Side-chain changes in a minibinder against a Litoreibacter phasin domain protein

The target is a phasin domain-containing protein from Litoreibacter.

Target sequence: MTGKTTDKTQKTPEAPGLKAIQDVQQAGFKSASALGNAWAEALSNLGVEVFDFVAERVKEDVRTQHQLMHAKSLQEVQKIQGEFVQKALDQYSAETGRLVELSQAAMAKLPGTKIMPD

Starting binder: QKPKLKKIKKVLRDWRFEVDFALLAVLLAAPFDDPNPGSVKSAFKDVISFLDKSFLLRIYYVEKEEEEED

Folding the sequences together gives this model.
């Protein structure tokens, strides 16, 4: 039963170094709370961007349906298919860049690569 | 419009949803796999190539089905 082996790294209080360590620990708790908020904001920003992108794709899908309603030949259908695919490739490729930017911005809001800057 | 053309239009109508669904899945997976834009664009092209073959196959079956029903 190891109980608490009294391994007291904490001597009697008020050592100036100990106070500084406690202040760093307190700042750590504050940073952890800020990290939670930054994470929630990052997820929200990414979610909004994804929903906006899906809405844009839905508008493209509606445009394609409208084109199909007026198509009069297999050649026109094949042209509509090709244009739809090219636009989709372009839009999904561009959206990849936007999501990377948002992810990088979210990482920049997290506490830096340093634990506790002076 | 010919009955075959109408069936082909329905194939493309439904196929376009498959395109968006598959590409969206690739887009959302990118942050967890390899977010390199060049690699993701190649994955989009691979998915599109597969879906293009699926589209052509469905058109072939529409044409085959019409021949068998006459």
């Amino acid at each position: 039963m190891t109980g608490k082996t009294t391994d007291k790294t904490q001597k009697t209080p008020e050592a100036p170094g100990l106070k500084a360590i406690q202040d760093v620990q307190q700042a750590g708790f504050k940073s952890a709370s800020a990290l939670g908020n930054a994470w929630a904001e990052a997820l929200s920003n990414l979610g909004v961007e994804v929903f906006d992108f899906v809405a844009e794709r839905v508008k493209e899908d509606v445009r394609t349906q409208h084109q199909l309603m007026h198509a009069k030949s297999l050649q026109e259908v094949q042209k509509i298919q090709g244009e739809f695919v090219q636009k989709a490739l372009d839009q999904y490729s561009a959206e990849t860049g936007r999501l990377v930017e948002l992810s990088q911005a979210a990482m920049a809001k997290l506490p830096g690569t340093k634990i506790m800057p002076d | 419009q010919k009955p075959k053309l109408k069936k082909i239009k329905k194939v493309l109508r439904d196929w376009r949803f498959e395109v968006d669904f598959a590409l969206l899945a690739v887009l959302l997976a990118a942050p967890f796999d390899d977010p390199n834009p060049g690699s993701v664009k190649s994955a989009f092209k691979d998915v599109i190539s597969f879906l293009d073959k699926s589209f052509l196959l469905r058109i072939y079956y529409v044409e085959k089905e019409e021949e068998e029903e006459d």

All structures and effects on binding described here were predicted by computer, and none was measured.

1. The first mutant carried Arg13Tyr + Arg16Met in the binder's first helix. Arg13 had rested against target Gln65, while Arg16 had hydrogen-bonded to Gln65 and the Asp61 backbone and touched Thr64 and Phe84. Predicted affinity increased, and this became the working design. Tyr13 stayed on Gln65, and Met16 lay against Asp61, Thr64 and Phe84 without hydrogen bonds. An uncharged, flexible chain may suit this partly nonpolar patch, although neither change was tested alone.

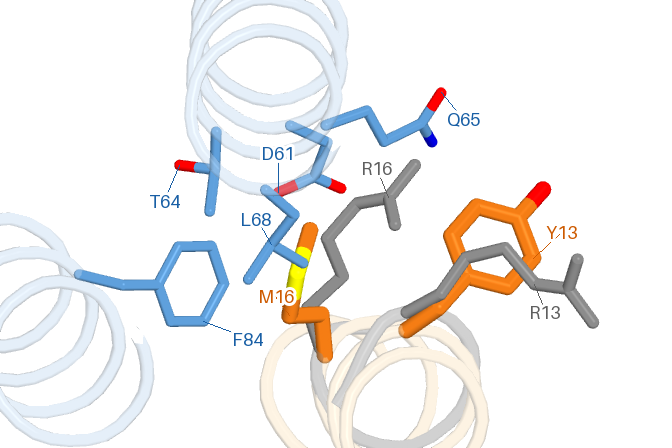
Arg13Tyr + Arg16Met near target Asp61, Thr64, Gln65 and Phe84, with old side chains gray, new ones orange and target residues blue. The close-ups each come from a single predicted structure, whose polar contacts are dashed; the description keeps to bonds found in a majority of the models.

2. Met16Tyr + Phe55Asn altered that methionine and a second-helix phenylalanine that had touched target Gln81. The predicted effect was negative, and the pair was dropped. Tyr16 reached further, to Leu68 and Gln81, and hydrogen-bonded to the latter. However, Asn55 hardly met Gln81, and binder Asp52 lost its hydrogen bond there. Those losses may have outweighed the gains.

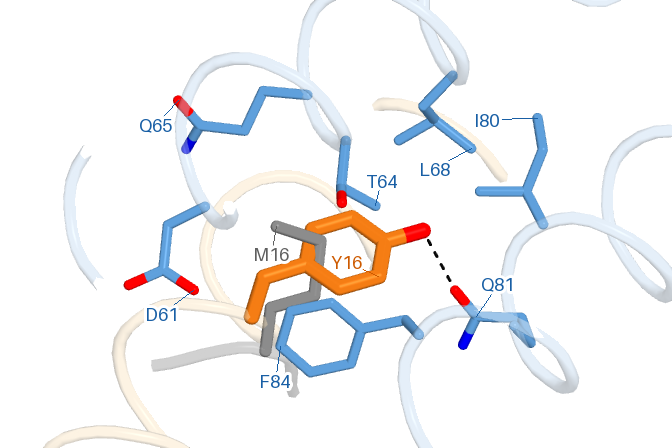
Met16Tyr among target Asp61, Thr64, Leu68, Gln81 and Phe84.

3. Next came Phe17Asp + Leu27Met + Pro31Val + Asp52Gln. Leu27 had contacted target Phe53, Tyr92, Glu95, Thr96 and Leu99, Pro31 had grazed Ser103, and Asp52 had hydrogen-bonded to Gln81. Phe17 had no stable partner. The set was predicted to improve binding and was adopted. Met27 and Gln52 preserved the old contacts, Val31 reached target Leu99, and Asp17 sat near the similarly charged Asp61. The added hydrophobic contact at the end of the first helix may have helped, but the four contributions cannot be separated.

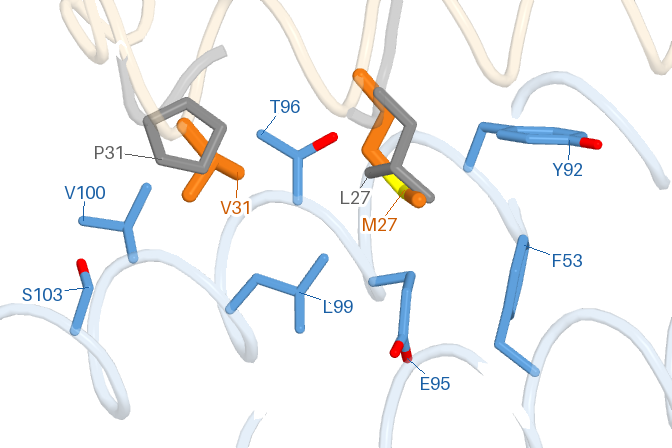
Leu27Met + Pro31Val beside target Phe53, Tyr92, Thr96, Leu99 and Ser103.

4. Ile8Ser + Asp20Trp + Pro35Trp + Phe55Leu included the first-helix aspartate, which had formed a salt bridge with target Arg57 and hydrogen bonds with Tyr92. Ile8, the loop residue Pro35 and Phe55 had touched Leu74, Val100 and Gln81, respectively. Predicted affinity decreased sharply, so the working design stood. Trp20 hydrogen-bonded to target Asp61 but gave up the salt bridge and the bonds to Tyr92, plausibly a major cost. Contacts with Leu74 at position 8 and Val100 at position 35 also faded.

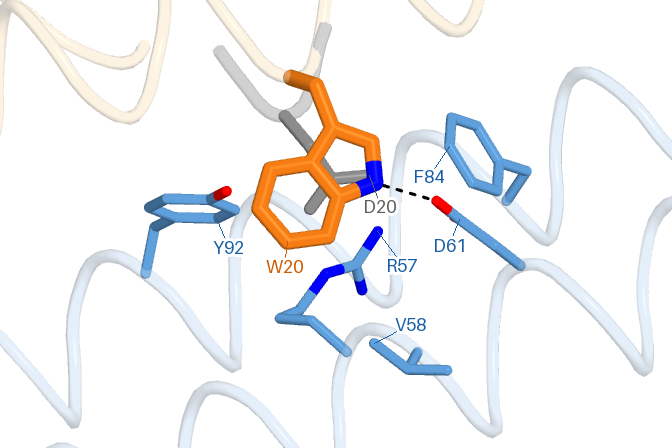
Asp20Trp with target Arg57, Asp61 and Tyr92.

5. Ile8Arg + Met27Gly changed both ends of the first helix, where Ile8 had met target Leu74 and Met27 had nestled among Phe53, Tyr92, Glu95, Thr96 and Leu99. The mutant was predicted to impair binding and was set aside. Arg8 still reached Leu74, whereas Gly27 only brushed Thr96. Glycine has no side chain and favors helices poorly, so it probably left this patch uncovered.

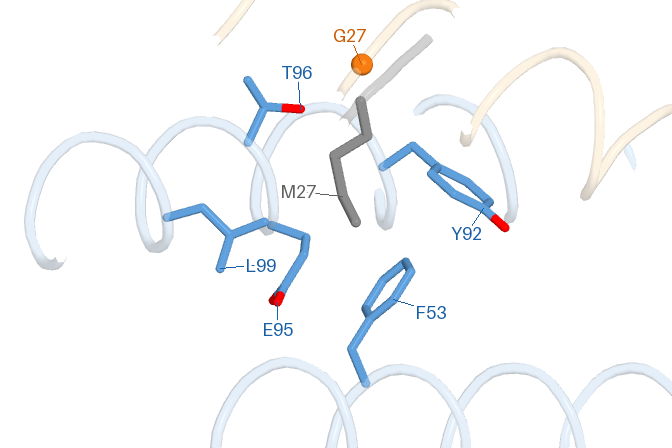
Met27Gly facing target Phe53, Tyr92, Glu95, Thr96 and Leu99.

6. Tyr13Lys + Leu23Arg put positive charges on the first helix. Tyr13 had lain against target Gln65 and Leu68, and Leu23 against Ala88 and Tyr92. The predicted effect was strongly negative, and neither change was kept. The binder could not be placed reliably, so there were no new contacts to interpret. Burying a charge at position 23 is one possible cause.

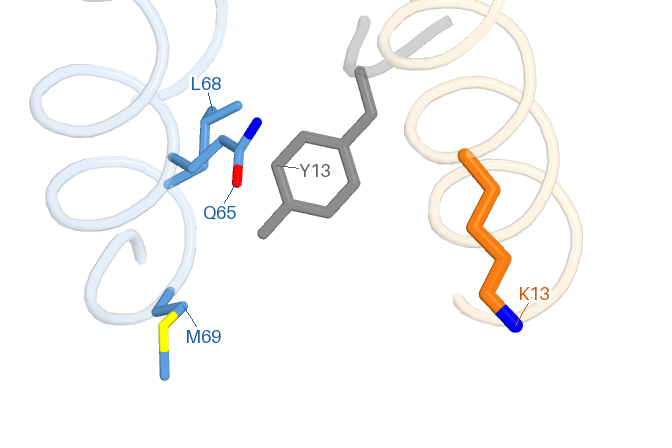
Tyr13Lys, superimposed on the working design's pose, near target Gln65, Leu68 and Met69.

7. Tyr13Ser + Glu63Arg replaced the same tyrosine, on target Gln65 and Leu68, and a second-helix glutamate that had skimmed Leu74. Predicted affinity was essentially unchanged, and the working design was retained. Ser13 hydrogen-bonded to Gln65, while Arg63 remained peripheral. Position 13 apparently did not require an aromatic ring, perhaps because a small polar group could serve instead.

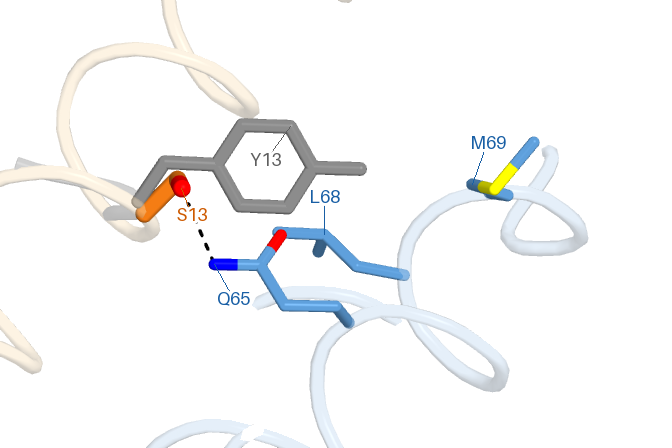
Tyr13Ser alongside target Gln65, Leu68 and Met69.

8. Ile8Leu + Leu12His + Tyr13Asp + Leu23Tyr ran along the first helix. Ile8 had touched target Leu74; Leu12, Leu68 and Gln81; Tyr13, Gln65 and Leu68; and Leu23, Ala88 and Tyr92. A large decrease in predicted affinity ruled this mutant out. Leu8 kept its partner and Asp13 largely withdrew, but His12 added target Thr64 and Phe84, and Tyr23 reached Phe53 and Glu95 and hydrogen-bonded to Thr96 and the Tyr92 backbone. These extra contacts may not have repaid the cost of burying polar groups where leucines had been.

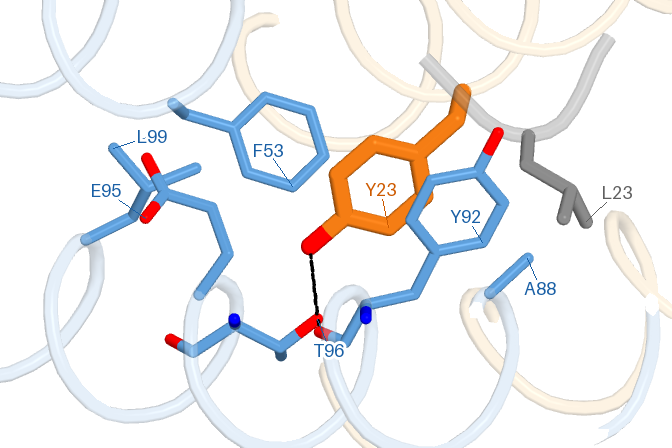
Leu23Tyr amid target Phe53, Ala88, Tyr92, Glu95 and Thr96.

9. In Leu5Phe + Leu23Tyr, the change beside target Ala88 and Tyr92 recurred with one near the binder's amino terminus, where Leu5 had met Lys72 and Ser73. The pair was predicted to impair binding greatly and was discarded. Phe5 added target Leu74 and Val77, binder Lys9 lost its hold on Ala71, and Tyr23 repeated its earlier contacts. Two large losses sharing Tyr23 suggest that the ring fitted poorly, though it was never isolated.

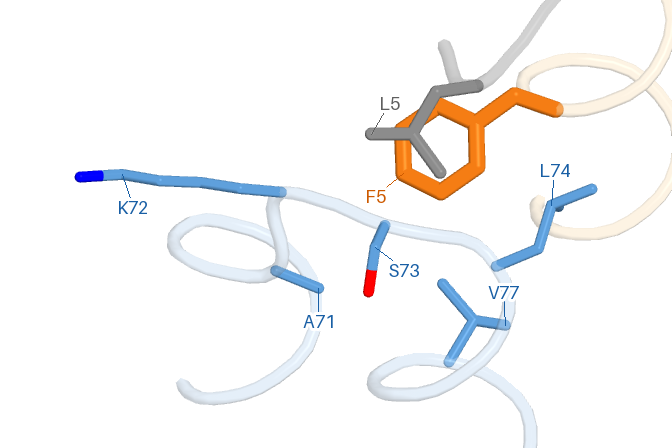
Leu5Phe next to target Ala71, Lys72, Ser73, Leu74 and Val77.

10. Leu12Ala + Leu24Phe shrank one first-helix leucine, previously against target Leu68 and Gln81, and enlarged another, previously against Tyr92. The predicted effect was roughly neutral, and the changes were not taken up. Ala12 retained only Leu68, while Phe24 touched target Val50 as well as Tyr92. A loss and a gain may have cancelled, or both positions may be tolerant.

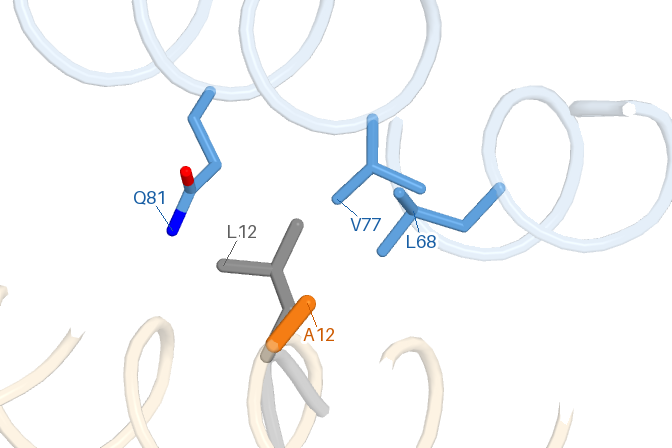
Leu12Ala opposite target Leu68, Val77 and Gln81.

11. Leu23Val + Val40Ser + Phe55Leu + Glu63Asp combined the leucine on target Ala88 and Tyr92 with three second-helix positions, which had touched Thr96, Gln81 and, marginally, Leu74. Predicted affinity decreased, leaving the working design in place. Val23 kept only Tyr92, Ser40 scarcely reached Thr96, Leu55 stayed on Gln81, and Asp63 had no lasting contact. Binder Gln52 also lost its hydrogen bond to Gln81. Together, the smaller side chains probably loosened the fit.

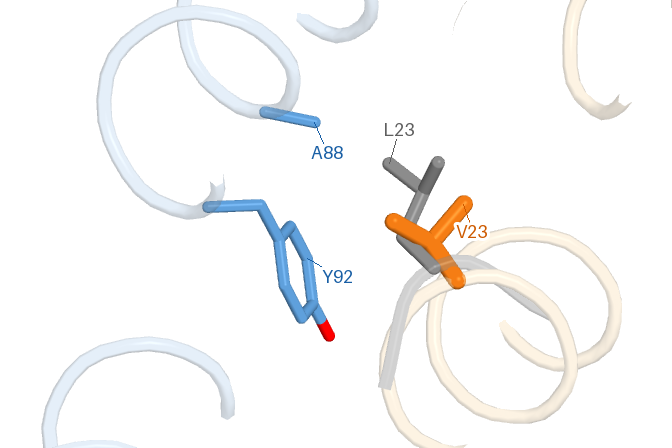
Leu23Val with target Ala88 and Tyr92.

12. Ile8Met + Tyr13Gln + Asp20Met + Met27Leu revisited the aspartate bonded to target Arg57 and Tyr92, along with the residues on Leu74, on Gln65 and Leu68, and in the patch around Phe53. The predicted effect was heavily negative, and the mutant was rejected. Met8 stayed on Leu74, Gln13 hydrogen-bonded to Gln65, and Leu27 lost Tyr92 and Glu95. Met20 still touched Arg57 but lacked the salt bridge and one hydrogen bond to Tyr92. As with Trp20, the missing carboxylate is a likely contributor.

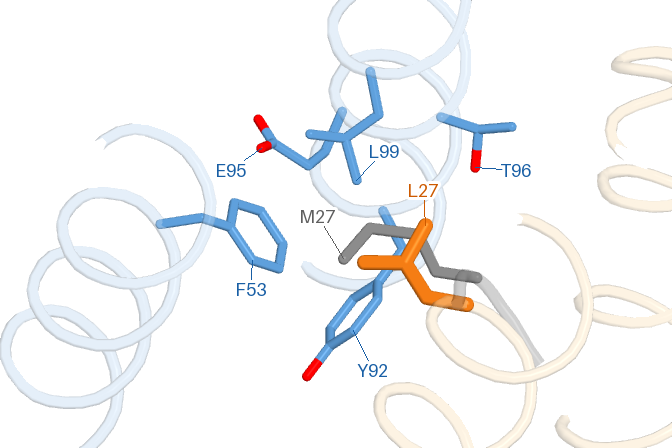
Met27Leu among target Phe53, Tyr92, Glu95, Thr96 and Leu99.

13. Leu5Met + Val19Leu made two conservative changes in the first helix. Leu5 had contacted the target's loop at Lys72 and Ser73, and Val19 had touched Phe84. Predicted affinity increased, and the mutant became the working design. Met5 kept only Ser73, while Leu19 spanned Phe84 and Val85. Binder Ile8 and Leu12 also gained target Val77, and binder Ile59 gained Leu74. Fuller hydrophobic packing may explain the gain, which belongs to the pair jointly.

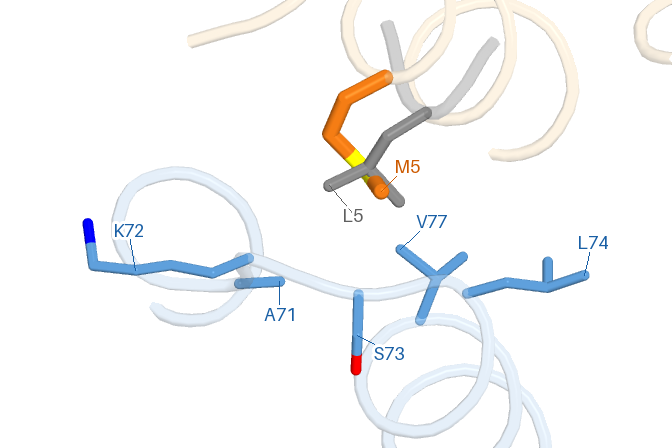
Leu5Met near target Lys72, Ser73, Leu74 and Val77.

14. Pro3Glu + Pro35Glu exchanged two prolines for acids. Pro3, at the start of the first helix, had no regular partner, and Pro35 in the loop had rested on target Val100. Predicted affinity stayed about level, and the prolines were kept. Glu3 made no stable contact and Glu35 only grazed Val100, suggesting that this edge of the interface contributed little.

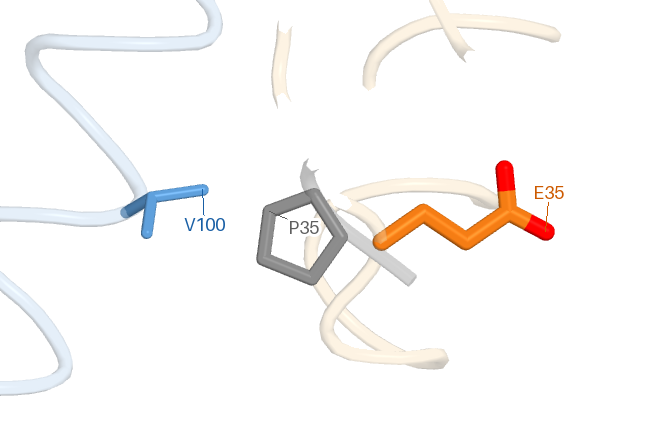
Pro35Glu beside target Val100.

15. Trp15Asn + Glu63Ile replaced the first-helix tryptophan that had covered target Gln81 and Val85, and the glutamate at the fringe of Leu74. This was predicted to impair binding severely and was not carried forward. Asn15 hardly reached Gln81, Ile63 found no consistent partner, and binder Ile8 and Ile59 lost target Val77 and Leu74, respectively. Asparagine was probably too small and polar to stand in for the broad indole ring.

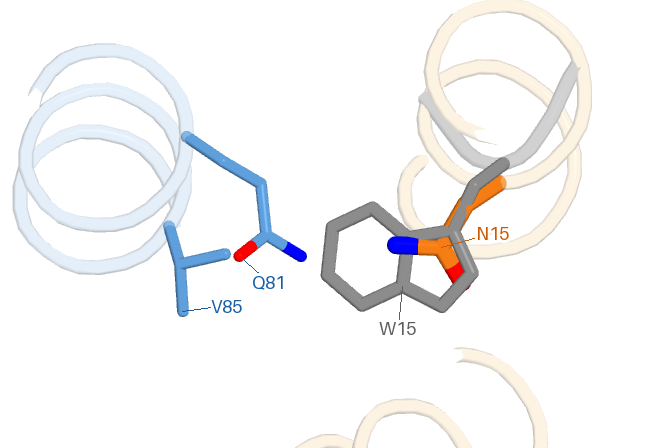
Trp15Asn facing target Gln81 and Val85.

16. Trp15Asn + Val40Ile paired the same change over target Gln81 and Val85 with one at the second-helix valine that had touched Thr96. Predicted affinity decreased steeply, and the working design remained. Ile40 preserved the Thr96 contact, while Asn15 again left Val85 and nearly lost Gln81. A large loss with two different companion changes points to the tryptophan's removal as the likely cause.

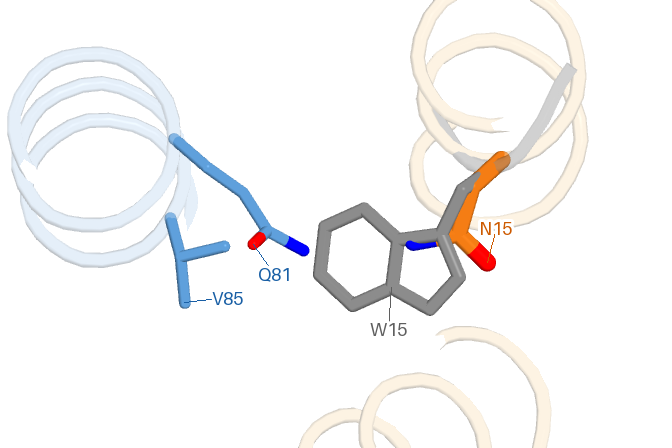
Trp15Asn in this mutant, with target Gln81 and Val85.

The best design overall was mutant 13, with predicted binding far better than that of the starting binder. It carried Leu5Met + Arg13Tyr + Arg16Met + Phe17Asp + Val19Leu + Leu27Met + Pro31Val + Asp52Gln.

Final binder: QKPKMKKIKKVLYDWMDELDFALLAVMLAAVFDDPNPGSVKSAFKDVISFLQKSFLLRIYYVEKEEEEED

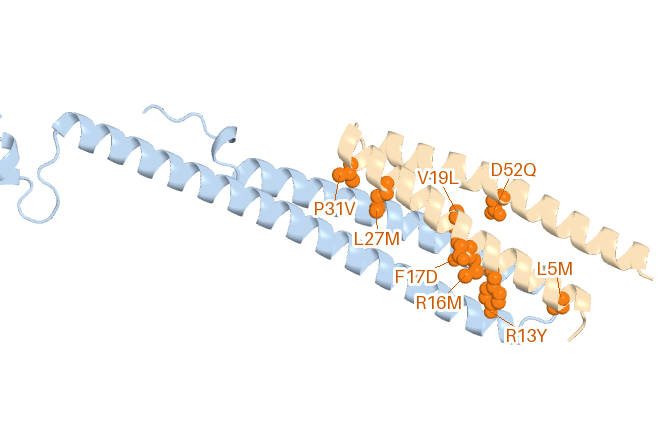
The final complex, with the target pale blue, the binder pale orange and side chains that differ from the start shown as orange spheres.

For this target, the predictions favor a largely hydrophobic face on the binder's first helix. That means tryptophan at 15 over target Gln81 and Val85, methionine at 16 and leucine at 19 around Phe84, leucine at 23 on Tyr92, and a long nonpolar chain at 27 near Phe53 and Leu99, with valine at 31 beside it. Within that face they favor aspartate at 20, bonded to target Arg57 and Tyr92. The second helix lends support, including Gln52 and Phe55 at target Gln81. Binder positions 3, 13, 35 and 63 appear more tolerant. Although changes were always tested in groups, the predictions argue against losing Trp15 or Asp20, placing glycine at 27, or making position 23 charged, aromatic or smaller, even where a replacement adds contacts.